The target is the bacterial ribosome maturation factor RimM.

Target sequence: MMTMEQQIVIGKIVAPHGVRGEFRIMPLTDQPQRYAKMKIVHLDDGRDLTVVSVRQHKNVYLMMVKEITNMDEAEALRGRQLVISPKELPPLPKGQFYVRDILGFAVESPDGEAFGTVKDVISPGSTDVFVIASPTGEEILLAAIKENILTIDWAEHKVVAKLPEWI

Starting binder: GFIVNILGYFVDVSEFFNPEYSFKHEVPDLTPLAKRKIPKYEAKFEELVKKIEEEKDPKKRKKLEKQLRQLAFLIFLLMQYVAQNQ

The predicted pose of the binder on its target:
């Protein structure tokens, strides 16, 4: 049986830098400082690269790895994504969850009426907003306030919600 | 209280600030989605204001006013998100 292990994208290789194999990473994480702490980086194709150095350069990060030693080799990495496994995510304080853990949850009324599935979560910092894909494909945005979110059943992958009347 | 200004209306949204659940996002940026939805929800806000002005039943009007405050809070959250991710 094939196990599904999700990859979490944290960056994208966008160009070589110089002639000795250094390459430019566009950050795809809100915590790009993590690159400097990584001893091994994983590519989306399954390769593991041994980090030699990381430094910030303008809006990108420059990385040197043992396995890539010239411009042609760095150019071959263009377009590859840097990924981590869920095990590499830092633990969260009690009451906080990763967005990826609620994606795909069914969203239903207390009476069992289906509203759609959780497609994404907008996180402004104070109160989150669920992005719900309705059966018709329309996006319903629902603030995660007590009036709207009655409970989250993690075991059944279900959000019990009451929609505002203006939806 | 926390007062927001939606299309010139001052709305108290302080009751909504204590969420039971919070989420951490690694990727992506949802600014384009928020920017697209804000004007649609502002239009719904104006419709709801009109409905409240026309509603004669005090109990129904109070319910509509709660709905208006919830919509104002949603618009505020989307505007806050857009401002942070410029």
């Amino acid at each position: 049986m094939m196990t599904m292990e999700q990859q979490i994208v944290i960056g994208k290789i966008v160009a070589p830098h110089g002639v000795r194999g250094e390459f430019r990473i566009m950050p795809l994480t809100d915590q790009p400082q993590r690159y400097a702490k990584m001893k091994i980086v994983h590519l989306d194709d399954g390769r593991d690269l041994t980090v030699v150095s990381v430094r910030q350069h303008k809006n990108v990060y420059l990385m040197m790895v043992k396995e890539i030693t010239n411009m042609d080799e760095a150019e071959a990495l263009r377009g590859r994504q840097l990924v981590i496994s869920p095990k590499e995510l830092p633990p969260l304080p009690k009451g906080q969850f990763y967005v990826r853990d609620i994606l795909g949850f069914a969203v239903e009324s207390p009476d069992g009426e289906a509203f759609g599935t959780v497609k994404d979560v907008i996180s402004p910092g104070s109160t989150d907003v669920f992005v719900i894909a309705s059966p018709t494909g329309e996006e319903i945005l629902l603030a995660a306030i007590k009036e709207n979110i009655l409970t989250i059943d993690w075991a059944e992958h279900k959000v019990v919600a009451k929609l505002p009347e203006w939806i | 209280g926390f007062i927001v200004n939606i299309l010139g209306y001052f709305v108290d949204v302080s009751e909504f600030f204590n969420p039971e659940y919070s989420f951490k996002h690694e990727v992506p940026d949802l600014t384009p989605l928020a920017k697209r939805k804000i004007p649609k929800y502002e239009a719904k806000f104006e419709e709801l204001v009109k409905k409240i002005e026309e509603e004669k039943d005090p109990k129904k009007r109070k319910k509509l006013e709660k709905q208006l405050r919830q919509l104002a809070f949603l618009i505020f959250l989307l505007m806050q998100y857009v401002a942070q991710n410029q």

All structures and binding effects described here are predicted by computation; none has been measured.

We begin with H25F+K37L. In the starting binder, our first template, loop residue H25 rests on target V99 and hydrogen-bonds to D120 and the V121 backbone. K37, in helix 1, lies against target E139 and L141 and bonds to the E139 backbone. The pair is likely a wash for predicted binding. F25 packs against target V99 and S123, and L37 keeps only L141. Neither side chain can hydrogen-bond, so the lost bonds seem dispensable or offset by nonpolar contact.

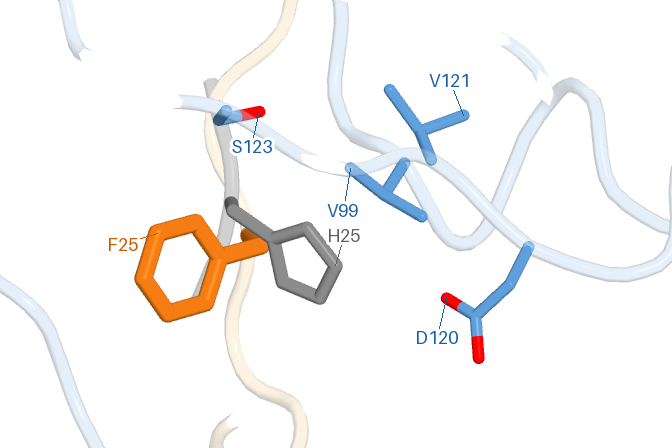
H25F near target V99, D120, V121 and S123, with the old side chain gray, the new one orange and target residues blue. Dashes in these pictures mark polar contacts in a single prediction; only those that persist from model to model count as bonds in the text.

Next comes Y21T+K24R. The binder's loop residue Y21 touches target F97, I149 and I152. Its strand residue K24 lies on target L92 and Y98 and pairs, backbone to backbone, with F97 and V99. The computed verdict is inconsequential. T21 reaches only F97, while R24 preserves the lysine's contacts. Strand pairing uses main-chain atoms, which may explain why it survives the swap.

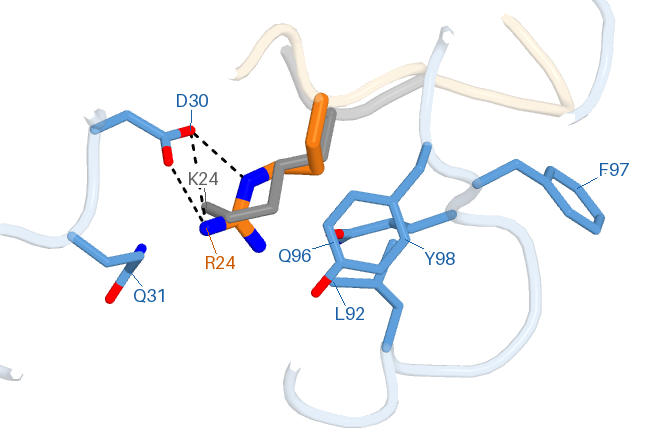
K24R amid target D30, Q31, L92, Q96, F97 and Y98.

In V27F+Q67N, binder loop residue V27 only grazes target L28. Q67, in helix 2, fits against target P164, E165 and W166, with hydrogen bonds to the last two. On this prediction, the mutations would leave binding much the same. F27 gains target V9 and L28, and the shorter N67 still bonds to E165 and touches W166 but loses P164. Gains and losses may cancel.

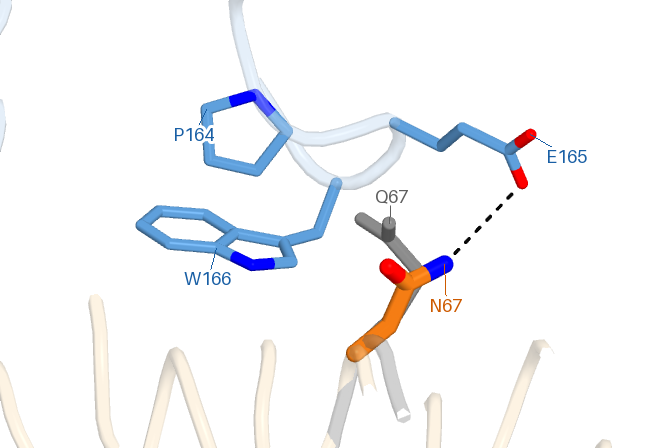
Q67N beside target P164, E165 and W166.

N18D+P19T alters neighbors in a binder loop, where N18 brushes target K146 and P19 sits on target T127. Applied to the template, it is predicted to be binding-neutral. D18 forms a salt bridge with K146, and T19 moves to target I145. A surface salt bridge competes with water, which may be why this one brings no net gain.

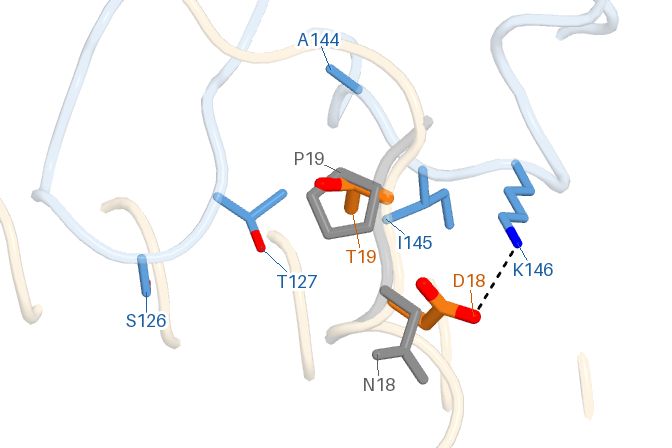
P19T and N18D with target S126, T127, A144, I145 and K146.

E20N+V27T changes two binder loop residues that scarcely reach the target, E20 near its G95 and V27 near its L28. This mutant is likely an improvement in predicted binding, and it becomes the template. N20 settles against target K146, while T27 has no lasting contact. Binder N18 also gains a backbone hydrogen bond to K146, and binder Y21 reaches target T151. The loop may be better seated, though we cannot divide the credit between the mutations.

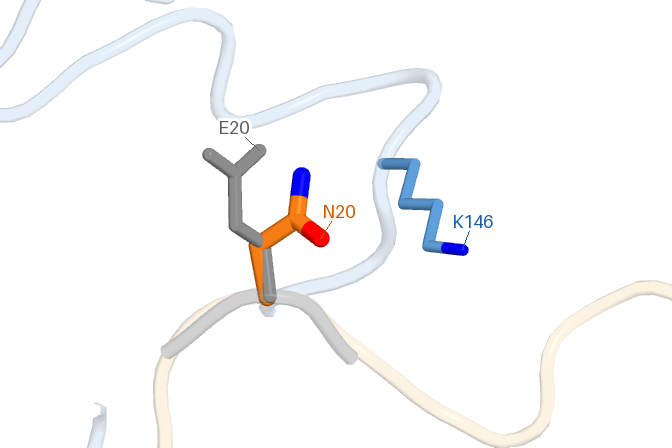
E20N next to target K146.

Now take P19A+L77D. In this template, binder P19 only skims target S126, T127, A144 and K146, while L77 in helix 2 packs against target P124, T127 and V129. The modelled verdict is detrimental, so the template stands. A19 makes little contact. D77 keeps P124 and V129 and hydrogen-bonds to S126, but binder F17, Y21 and Q70 each lose a contact. One hydrogen bond probably cannot pay for putting a charge against nonpolar side chains, although losing the proline's rigidity could also contribute.

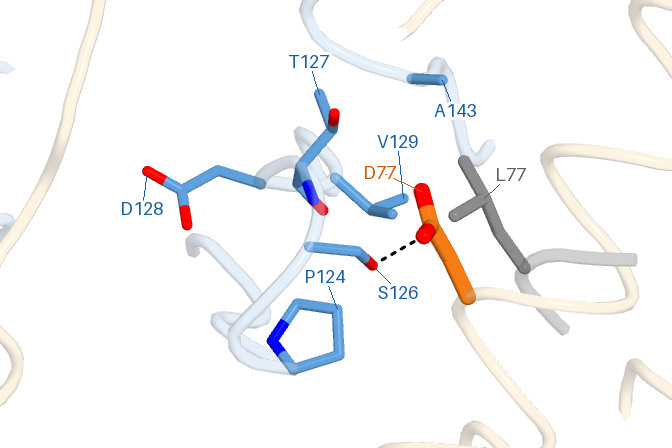
L77D among target P124, S126, T127, D128, V129 and A143.

In Y21F+E26P, binder Y21 lies against target F97, I149, T151 and I152 and hydrogen-bonds to the I152 backbone. Binder loop residue E26 hardly touches target Y98 and R100. On this prediction, the pair would make binding stronger, and it is carried into the template. F21 gives up T151 and the hydrogen bond but adds target F130 and A144; P26 just grazes V99. Without its hydroxyl the ring may fit this hydrophobic pocket better, and proline may stiffen the loop. Either could account for the gain.

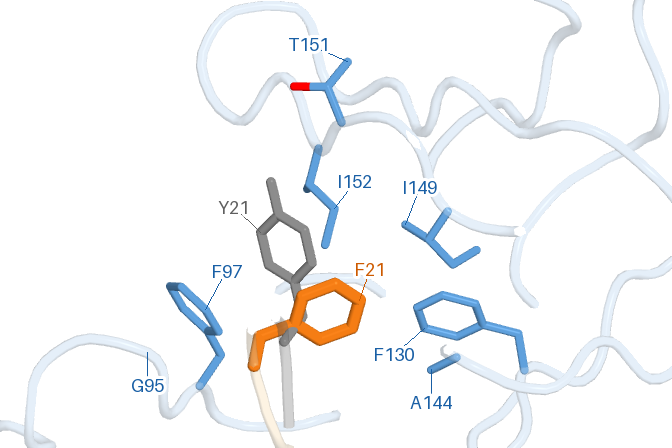
Y21F with target G95, F97, F130, A144, I149, T151 and I152.

L74E+Q80L lies in the binder's helix 2. L74 contacts target V129, L141 and W166, and Q80 rests on target P124 while hydrogen-bonding to S126. Applied to the template, the pair disfavors binding in the model and is dropped. E74 leaves its hydrophobic partners for backbone hydrogen bonds with target L142 and A143, and L80 keeps P124 without the S126 bond. A carboxylate in a nonpolar patch is again a plausible cause, though the lost bond may share the blame.

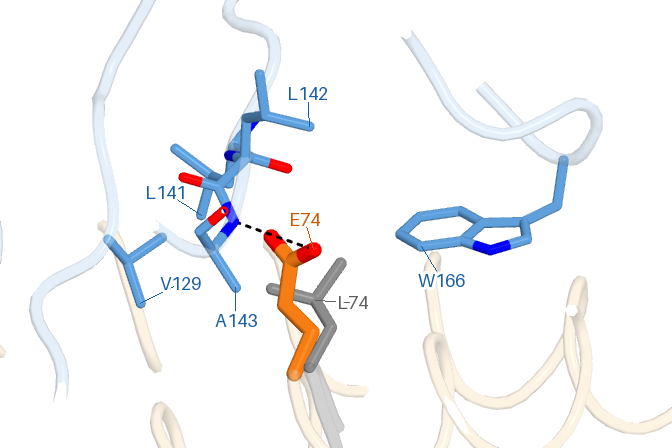
L74E with target V129, L141, L142, A143 and W166.

L48F+L71A concerns target W166, which binder L48 in helix 1 approaches and binder L71 in helix 2 packs against. The predicted result is likely a wash. Both F48 and A71 touch the tryptophan, as binder K44 now does, while binder Q67 loses P164 and E165. The larger side chain may make up for the smaller one.

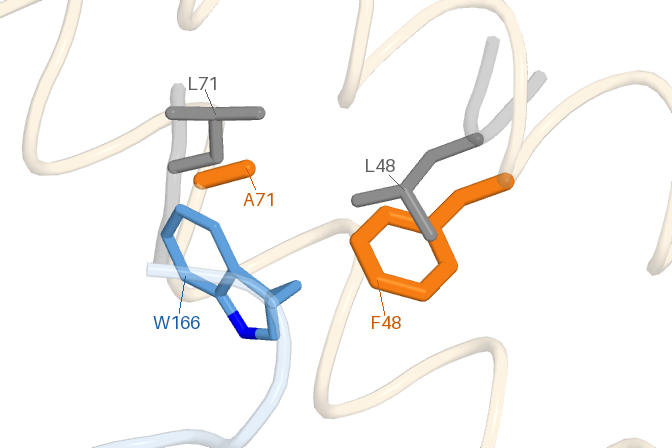
L71A and L48F around target W166.

D29N+K35E changes a binder loop residue and a helix 1 residue, neither in steady contact with the target. The computed verdict is inconsequential. The replacements also stay clear of the interface, so their altered charges presumably have little to act on.

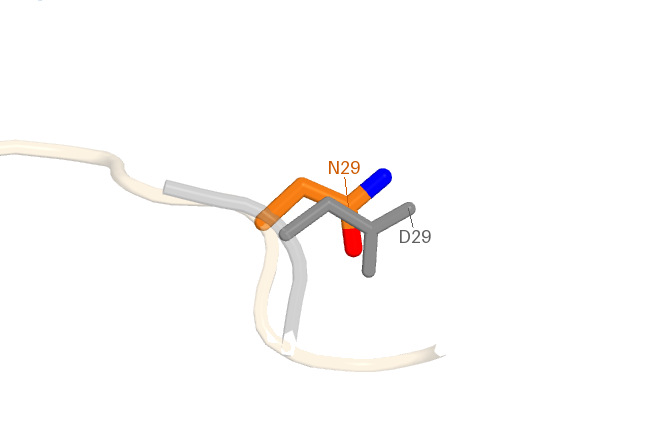
D29N, with no target residue close enough to be drawn.

F21Y+Q67S returns the hydroxyl to binder F21, in the pocket lined by target F97 and F130, and shortens binder Q67, which holds target P164, E165 and W166. On this prediction, binding would be about the same. Y21 trades F130 and A144 for T151 and the I152 backbone bond, while S67 makes only glancing contact. Q67 therefore looks less important than its contacts suggest. We should also hesitate to credit the earlier gain to Y21F alone.

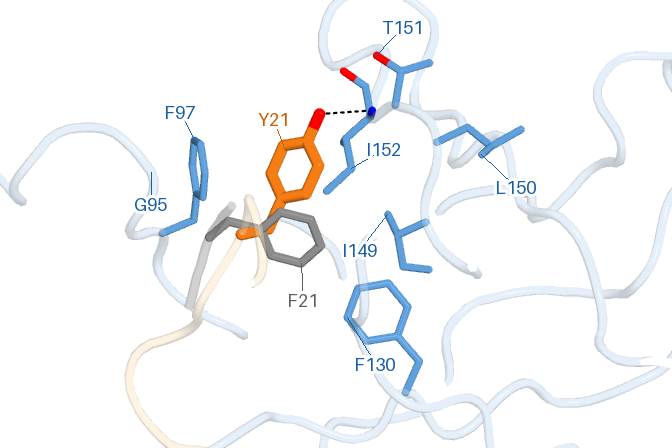
F21Y with target G95, F97, F130, I149, L150, T151 and I152.

Consider Q70E+L71V in helix 2, where binder Q70 lies on target I145 and binder L71 on target W166. Applied to the template, it is expected to be binding-neutral. E70 turns to hydrogen-bond with W166, and V71 still touches that ring. Binder K63 gains a salt bridge to target E165, while binder Y41 and Q67 each lose a hydrogen bond. This region seems to allow several comparable arrangements.

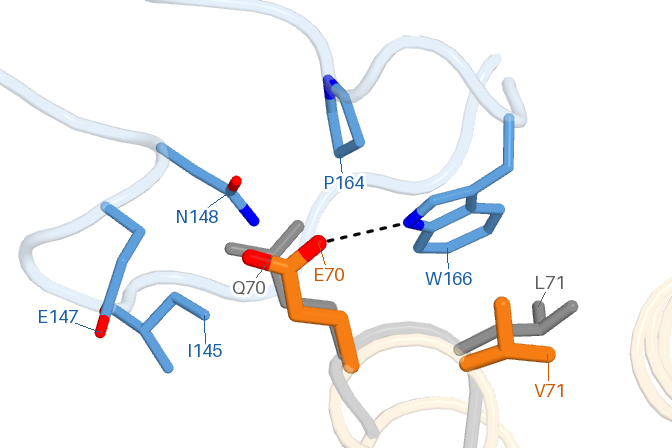
Q70E and L71V near target I145, E147, N148, P164 and W166.

S22L+F23R falls in the binder's interface strand. S22 pairs with the backbone of target G95 and F97. F23 nestles among target F97, V99, I102, V121, D128 and F130, with a backbone hydrogen bond to D128. In the model this is likely a setback, and it is not kept. L22 takes over much of the phenylalanine's pocket, while R23 assumes the strand pairing of binder K24 and forms a salt bridge with target D30. Binder F21 loses F97, F130 and A144. The strand appears to slip by one residue, perhaps to keep arginine out of the hydrophobic pocket, at the expense of neighboring packing.

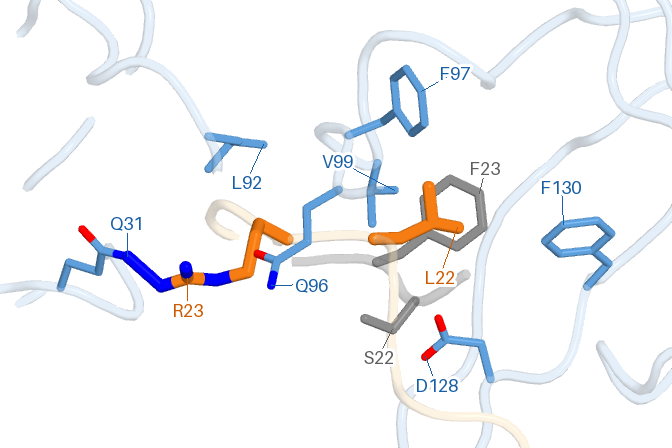
F23R and S22L with target Q31, L92, Q96, F97, V99, D128 and F130.

In K24R+L30F, binder K24 lies on target L92 and Y98 and pairs with F97 and V99, while binder loop residue L30 packs against target D120 and I122. The predicted verdict is strongly detrimental, and the template is unchanged. R24 keeps the old contacts and adds target Q31, a salt bridge to D30 and a hydrogen bond to Q96. F30 keeps the leucine's partners, and binder Y81 loses target S123. These contacts do not explain so large a loss. Since K24R was tolerated alongside Y21T, suspicion falls on the bulkier F30, but that was a different template and neither mutation is tested alone.

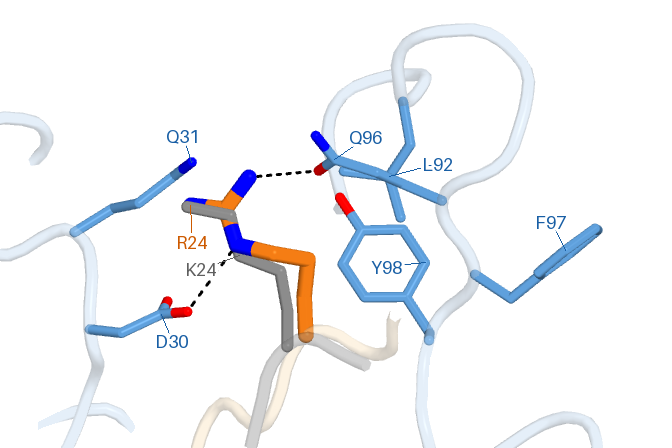
K24R shown with target D30, Q31, L92, Q96, F97 and Y98.

R36K+Y41L changes helix 1. Binder R36 forms a salt bridge with target E139, and binder Y41 touches target L141 and W166 and hydrogen-bonds to the L141 backbone. On this prediction, the pair would make little difference to binding. K36 has no stable partner, L41 retains only W166, and binder Q67 loses its bond to W166. These polar links apparently contribute little.

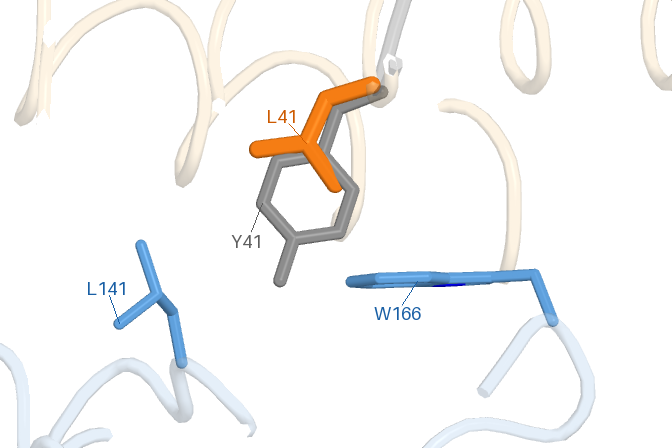
Y41L beside target L141 and W166.

The best design overall carries E20N+Y21F+E26P+V27T. It is predicted to bind far better than the starting binder, with a confidently modelled interface.

Final binder: GFIVNILGYFVDVSEFFNPNFSFKHPTPDLTPLAKRKIPKYEAKFEELVKKIEEEKDPKKRKKLEKQLRQLAFLIFLLMQYVAQNQ

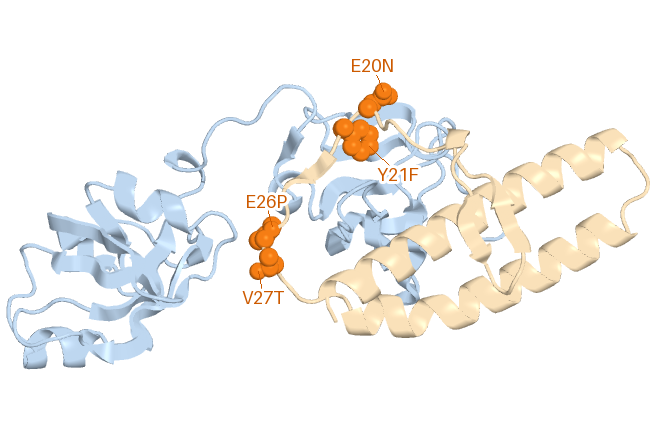
The whole final complex, with the target pale blue, the binder pale orange and side chains that differ from the start as orange spheres.

What does RimM want from a binder? The predictions favor a strand at binder positions 22 to 24, paired with target G95, F97 and V99, with F23 filling the adjoining hydrophobic pocket. Position 21 suits phenylalanine or tyrosine, although threonine was tolerated in one mutant. Around this strand they favor N20 with T27, and P26 with F21, each supported only as a pair. On helix 2 they favor leucines at 74 and 77, covering target P124, V129, L141 and W166, with Q80 bonding to target S126.

Binder positions 25, 36, 37, 41, 67, 70 and 71 appear more forgiving, and extra salt bridges are no guarantee of better predicted binding. Since the mutations all came in pairs, the cautions are inferences too: avoid charged side chains at binder positions 23, 74 and 77, avoid shifting the strand's register, and keep leucine at 30, especially alongside arginine at 24.